The binder covered a patch of 2-amino-4-hydroxy-6-hydroxymethyldihydropteridine diphosphokinase made of an arginine-rich helix, the loop before it and neighbouring strands. The structures and binding effects described here, however plausible, were computed and never measured.

Target: MFLATTVYLGLGSNLGSRLRNLSAARRRLREKGIRIRRQSRVIETEPWGITDQPRFLNQVVEGEWSGTPRQLLKAAKEVEREGGRTRTRRWGPRVIDVDILLFGDQRIAMGDLVIPHPRITARPFVVQSLEELGLKKSPRSPRLRRDFAATPKRAAR

Starting binder: QEYIKVPEEQQEKIYRVLQSMLEEAIADGDPQLAAQSKSMKKNVAKNGTVPKILYKDFLIAVKEAEQ

Computed backbone of the complex, before any changes:
């Protein structure tokens, strides 16, 4: 039996044709082996750093991944490179950012591979987009995936 | 969602960008982008309008298509 892991990726762009950059990122993610199942609405957000940067378009995608978290990080970084030339400014505008938000229920903190993404709760648009995709903070499981038995079941038939 | 009126000289150019986006979305199997592109094409053709948050993106895409 083959099992893929449900993963959530955050996409962001604030340089060039932002909508096309998000679309190209989704295409490249599929080429890397991610089967995208759902996409949140695209939203516009303010940059969180220096005030002179363009606004971001952001989106969260839900997909299935058969590889390891490290392999997914490699794929995400390749998509970022393919989306534009290498950036020379660490805090400047970005053609495309691809962040791993969640990898199933796993918790990983190994150098540049940190899952769940450390800034999920600090960015309201990420929480909102994850909720749109069905990852709700239920009153009975606010620690989603910390306690595998904590998810409540709906009684409705 | 706020829409803005596109200058007349840009309307056909943006429509062509949206047609290209629709064709790409279909080829890529991206039904959400396809539906969005189709809806925006209709708005440009009927009303000459686009979503305000995307106008700058369309101007950039028009410039890129002219290169």
């Amino acid at each position: 039996m083959f099992l893929a892991t449900t993963v959530y990726l955050g996409l962001g762009s604030n340089l060039g044709s932002r909508l096309r950059n998000l679309s190209a990122a989704r295409r490249r993610l599929r080429e890397k082996g991610i089967r995208i199942r759902r996409q949140s609405r695209v939203i516009e957000t303010e940059p969180w750093g220096i005030t002179d940067q363009p606004r971001f378009l952001n989106q969260v995608v839900e997909g299935e991944w058969s590889g390891t978290p490290r392999q997914l990080l490699k794929a995400a970084k390749e998509v970022e490179r393919e989306g534009g030339r290498t950036r020379t400014r660490r805090w400047g505008p970005r053609v495309i950012d691809v962040d791993i938000l969640l990898f199933g229920d796993q918790r990983i903190a190994m150098g540049d591979l940190v899952i769940p993404h450390p800034r999920i709760t600090a960015r309201p648009f990420v929480v909102q987009s994850l909720e749109e995709l069905g990852l709700k903070k239920s009153p009975r499981s606010p620690r989603l995936r910390r306690d595998f038995a904590a998810t409540p079941k709906r009684a409705a038939r | 969602q706020e829409y803005i009126k596109v200058p007349e000289e840009q309307q056909e150019k943006i429509y062509r960008v949206l047609q290209s986006m629709l064709e790409e979305a279909i080829a890529d199997g991206d039904p959400q982008l396809a539906a969005q592109s189709k809806s925006m094409k209709k708005n440009v053709a009927k009303n000459g309008t686009v979503p305000k948050i995307l106008y700058k993106d369309f101007l950039i895409a028009v410039k890129e298509a002219e290169q």

The target helix presented R18, R20, R26 and R27 around the hydrophobic L19. The binder, a three-helix miniprotein, served as the first reference, and each variant was built from and compared with the reference of the moment.

## Variant 1: E24G

E24G, in the binder's first helix, ranked lower. The glutamate had formed a salt bridge with target R20, and the variant had no reliable pose. Glycine removes the side chain and tends to loosen helices, either of which may have mattered.

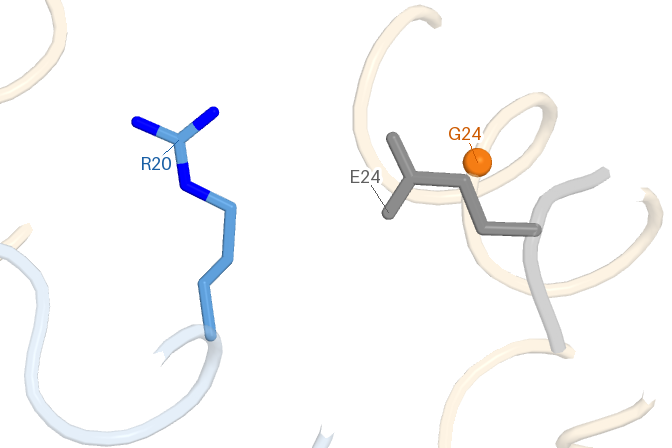
E24G beside target R20, with the old side chain gray, the new one orange and target residues blue. Dashes in these pictures mark polar contacts in a single prediction; the text counts only contacts that most of the models share.

## Variant 2: S20Y+D30L+L33D

Computed binding went down with S20Y+D30L+L33D. In the reference, S20 hydrogen-bonded to target R20, D30 paired with target R26, and L33 rested against target L19. The variant could not be placed with confidence, and the three mutations could not be judged separately.

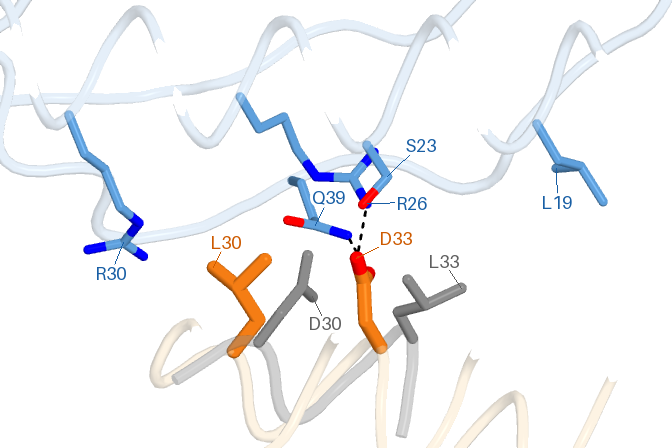
D30L and L33D with target L19, S23, R26, R30 and Q39.

## Variant 3: E24F+G29N+L54F

E24F+G29N+L54F ranked about level and was not kept. F24 lay against target R20 in place of the salt bridge, so that charge pair appeared dispensable in this combination. N29, like the glycine, only grazed target R30. In the third helix, F54 turned light contact with target L19 and L57 into packing.

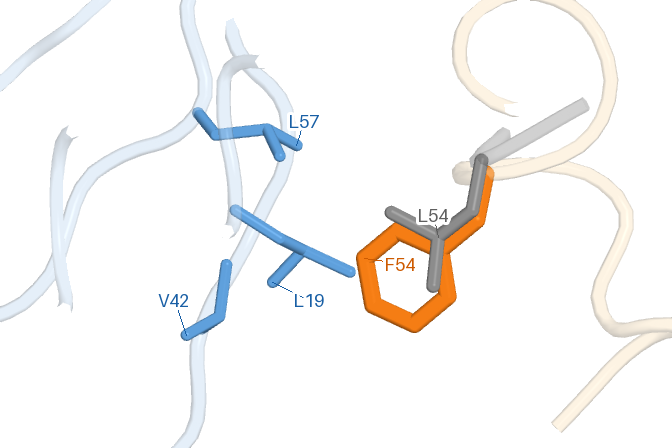
L54F with target L19, V42 and L57.

## Variant 4: Q32R

Q32R, in the second helix, ranked below the reference. The glutamine had hydrogen-bonded to target Q39 and the backbone of target S40, whereas the variant had no dependable pose. A longer, positive side chain probably suited this arginine-rich surface poorly.

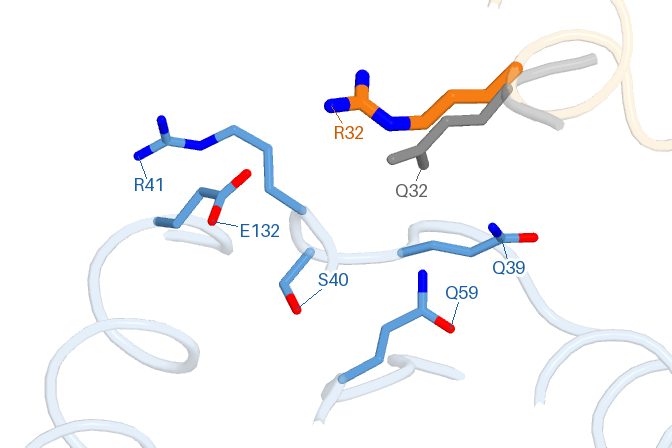
Q32R, laid onto the earlier design's pose, with target Q39, S40, R41, Q59 and E132.

## Variant 5: A61D

With A61D, computed binding went up. The alanine, in the third helix, had hardly reached target S17 and R20. Aspartate hydrogen-bonded to S17 and packed against R20 with a salt bridge, apparently outweighing the loss of binder S20's hydrogen bond to that arginine. This variant became the reference.

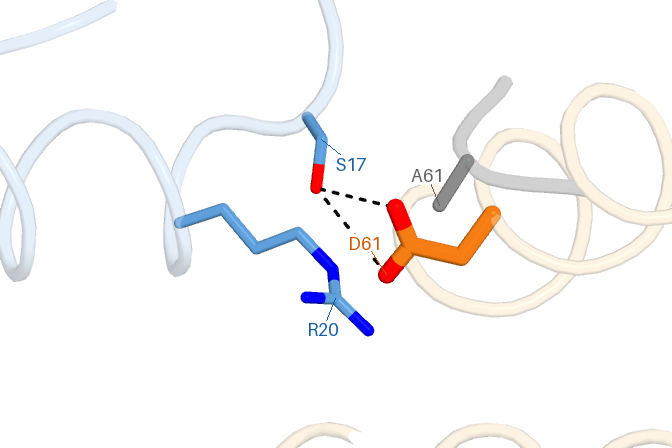
A61D with target S17 and R20.

## Variant 6: D57F

D57F ranked far lower. From the third helix, D57 had held target R18 through packing, a salt bridge and a backbone hydrogen bond. A phenyl ring can supply neither polar interaction, which likely explains why no convincing pose emerged.

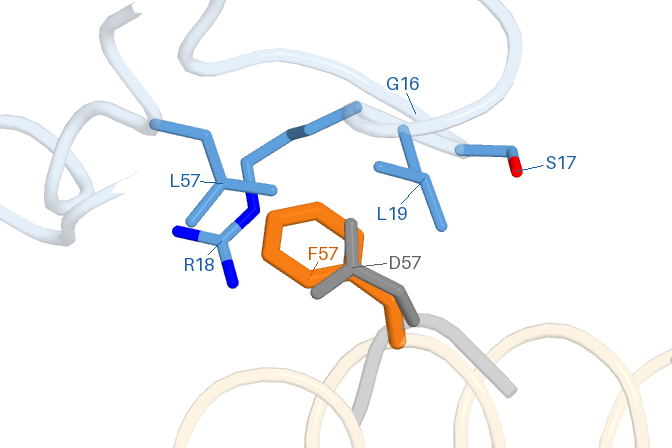
D57F, laid onto the earlier design's pose, with target G16, S17, R18, L19 and L57.

## Variant 7: E24Q+G29L+L54V

Computed binding fell steeply for E24Q+G29L+L54V. The mutations removed the charge that paired with target R20, put a bulky residue in the loop near target R30, and shortened the side chain facing target L19 and L57. The pose was uncertain, and no single mutation could be blamed.

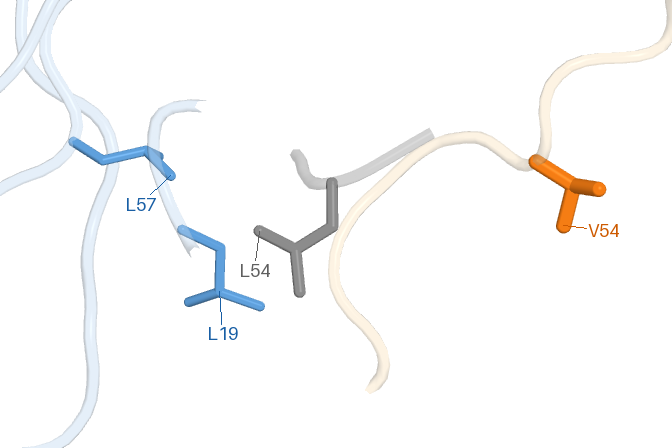
L54V, laid onto the earlier design's pose, with target L19 and L57.

## Variant 8: L33D

L33D on its own ranked far higher. The leucine, in the second helix, had only brushed target S23 and R26. Aspartate hydrogen-bonded to the first and formed a salt bridge with the second, suggesting that this spot suited a polar partner. Elsewhere, binder F58 gained packing on target L19 and I60 on target S17, while M21 left target R20.

This became the reference. The mutation had also been part of variant 2, where its companions or the different background evidently masked its value.

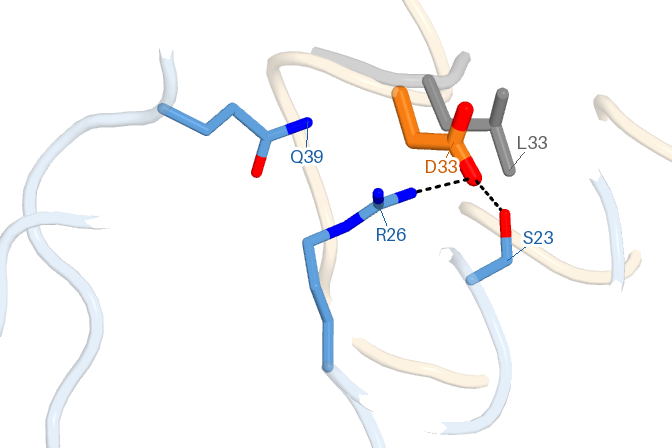
L33D with target S23, R26 and Q39.

## Variant 9: L54W

L54W sent computed binding sharply down. Tryptophan kept the leucine's packing on target L19 and L57 and added target V42, so the contacts did not explain the drop. The double ring may have been too large, although phenylalanine had been tolerated in variant 3.

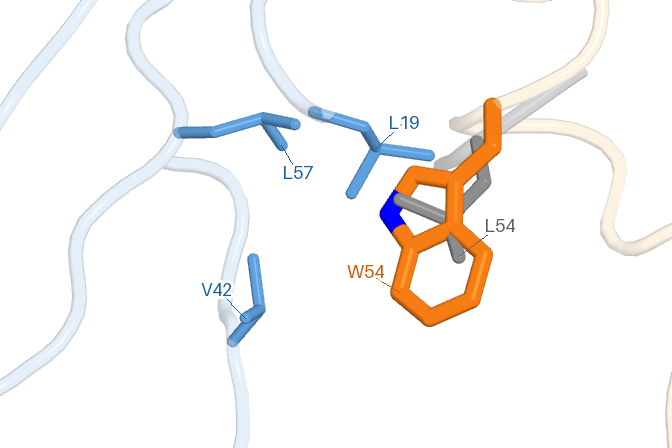
L54W with target L19, V42 and L57.

## Variant 10: D30L

Taken alone, D30L ranked far below the reference. This loop aspartate had formed salt bridges with target R26 and R30, and leucine retained only the packing on R30. Binder I53 and D57 also lost their backbone-mediated hydrogen bonds to target R18, and L54 lost target L57. The charge pairs therefore seemed to steady the whole interface.

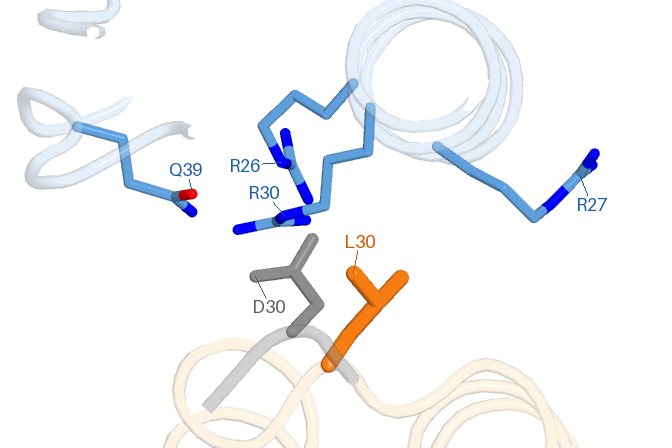
D30L with target R26, R27, R30 and Q39.

## Variant 11: E23K+S39A+L54M

E23K+S39A+L54M ranked higher and became the reference. Binder positions 23 and 39 had no lasting target contact before or after. M54 still packed on target L19 but no longer on L57, so the contacts offered no clear reason for the gain. Alanine may have stabilized the second helix, or flexible methionine may have fitted better, but no mutation was tested alone.

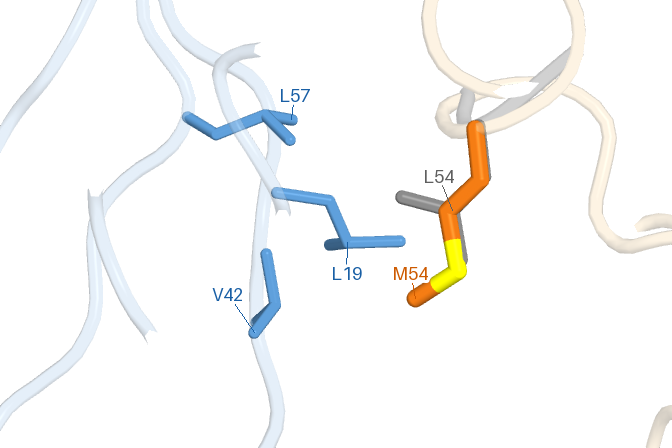
L54M with target L19, V42 and L57.

## Variant 12: G29S

Computed binding dropped a long way with G29S. The glycine had scarcely touched target R30, yet the variant had no trustworthy pose. This loop may need a backbone conformation that glycine and asparagine adopt more easily than serine or leucine, which would also fit variants 3 and 7.

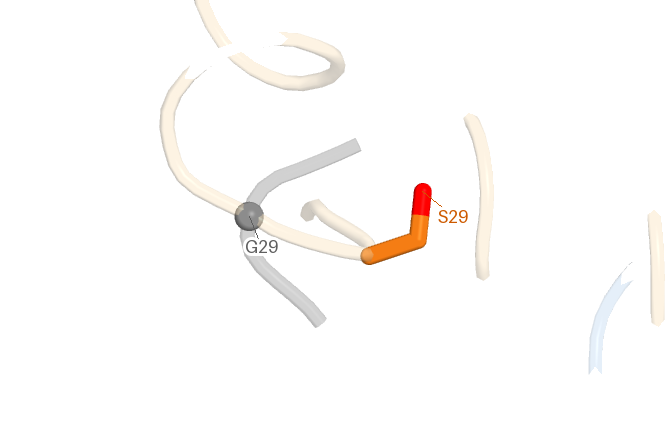
G29S, laid onto the earlier design's pose, with no target residue close enough to draw.

## Variant 13: S20M

S20M left the ranking essentially unchanged and was set aside. By then this first-helix serine had no steady target contact, and methionine only skimmed target R20, apparently too lightly to matter.

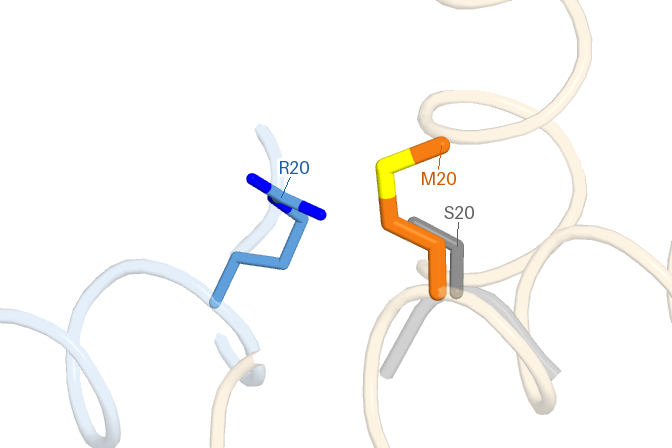
S20M with target R20.

## Variant 14: M21L

For M21L, computed binding held steady, so the reference stayed. Methionine had packed on target L19, whereas leucine packed on target R20. One nonpolar contact seemed to substitute for the other.

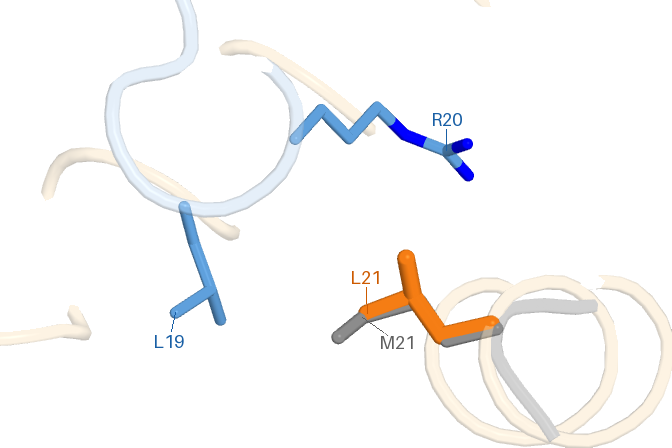
M21L with target L19 and R20.

## Variant 15: E9D

E9D ranked alongside the reference without replacing it. Neither acid made a stable target contact from this part of the first helix. Binder D28 lost its salt bridge with target R27 at no evident cost.

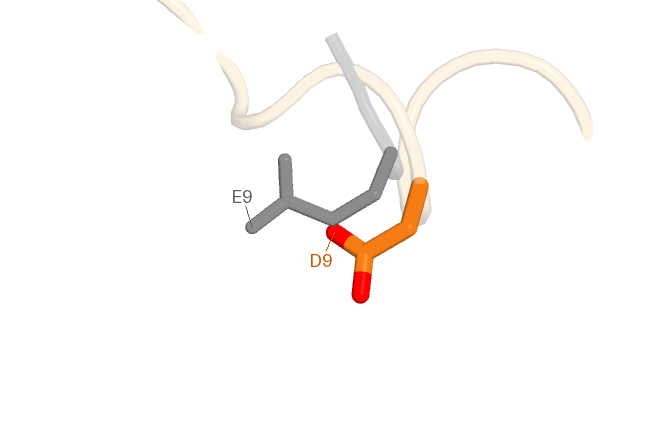
E9D, with no target residue close enough to draw.

## Variant 16: Q1E

Q1E made no real difference to computed binding and was not adopted. Glutamine had made no steady target contact, while glutamate formed a salt bridge with target R41. An exposed charge pair at a mobile chain end may be worth little.

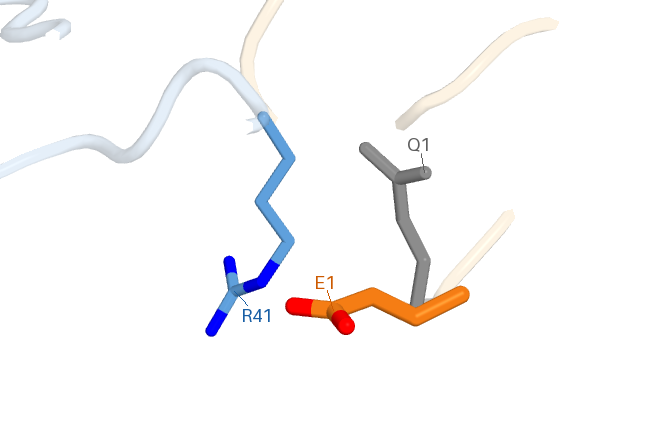
Q1E with target R41.

## Variant 17: D33S

D33S ranked about the same and was not carried forward. The aspartate's hydrogen bond to target S23 and salt bridge with R26 gave way to hydrogen bonds with target R26 and Q39. A small polar side chain thus seemed sufficient, even without a charge.

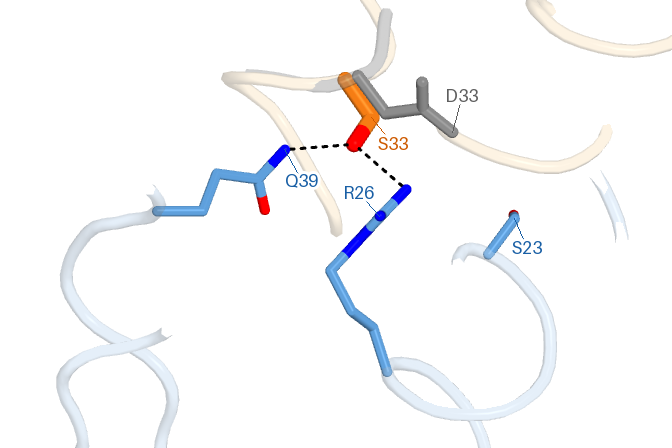
D33S with target S23, R26 and Q39.

## What the target wants

The best design was variant 11, carrying E23K+L33D+S39A+L54M+A61D. It ranked far higher than the starting binder, and its interface was predicted with confidence.

Final binder: QEYIKVPEEQQEKIYRVLQSMLKEAIADGDPQDAAQSKAMKKNVAKNGTVPKIMYKDFLIDVKEAEQ

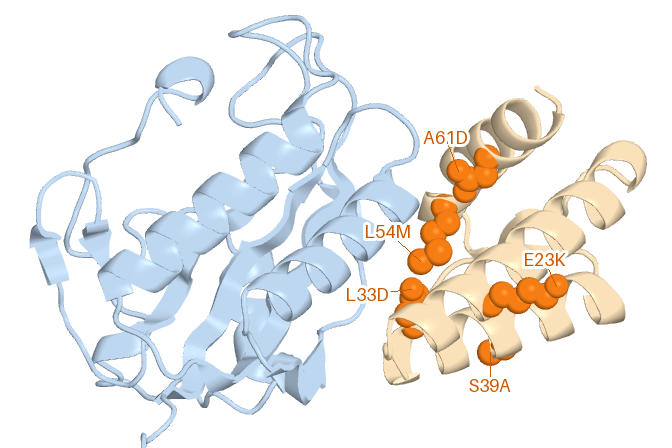
The final complex, with the target pale blue, the binder pale orange and side chains that differ from the start as orange spheres.

The predictions favored acidic and small polar side chains facing the target's arginines. Binder D57, against target R18, and D30, between target R26 and R30, each appeared essential. Position 33 did well with aspartate or serine near target R26, and position 61 with aspartate beside target S17 and R20. Binder Q32 supplied a neutral hydrogen bond to target Q39.

Within these polar contacts, the models placed a hydrophobic cluster of binder M21, M54 and F58 around target L19, flanked by I53 on target I43 and E44 and I60 on target G16 and S17. Leucine or methionine suited position 54, and phenylalanine was tolerated in combination.

The predictions argued against hydrophobic replacements for binder D30 or D57, arginine at 32, tryptophan at 54, glycine at 24 and serine in place of G29. Added contacts at the rim, from binder positions 1 and 20, brought no computed gain.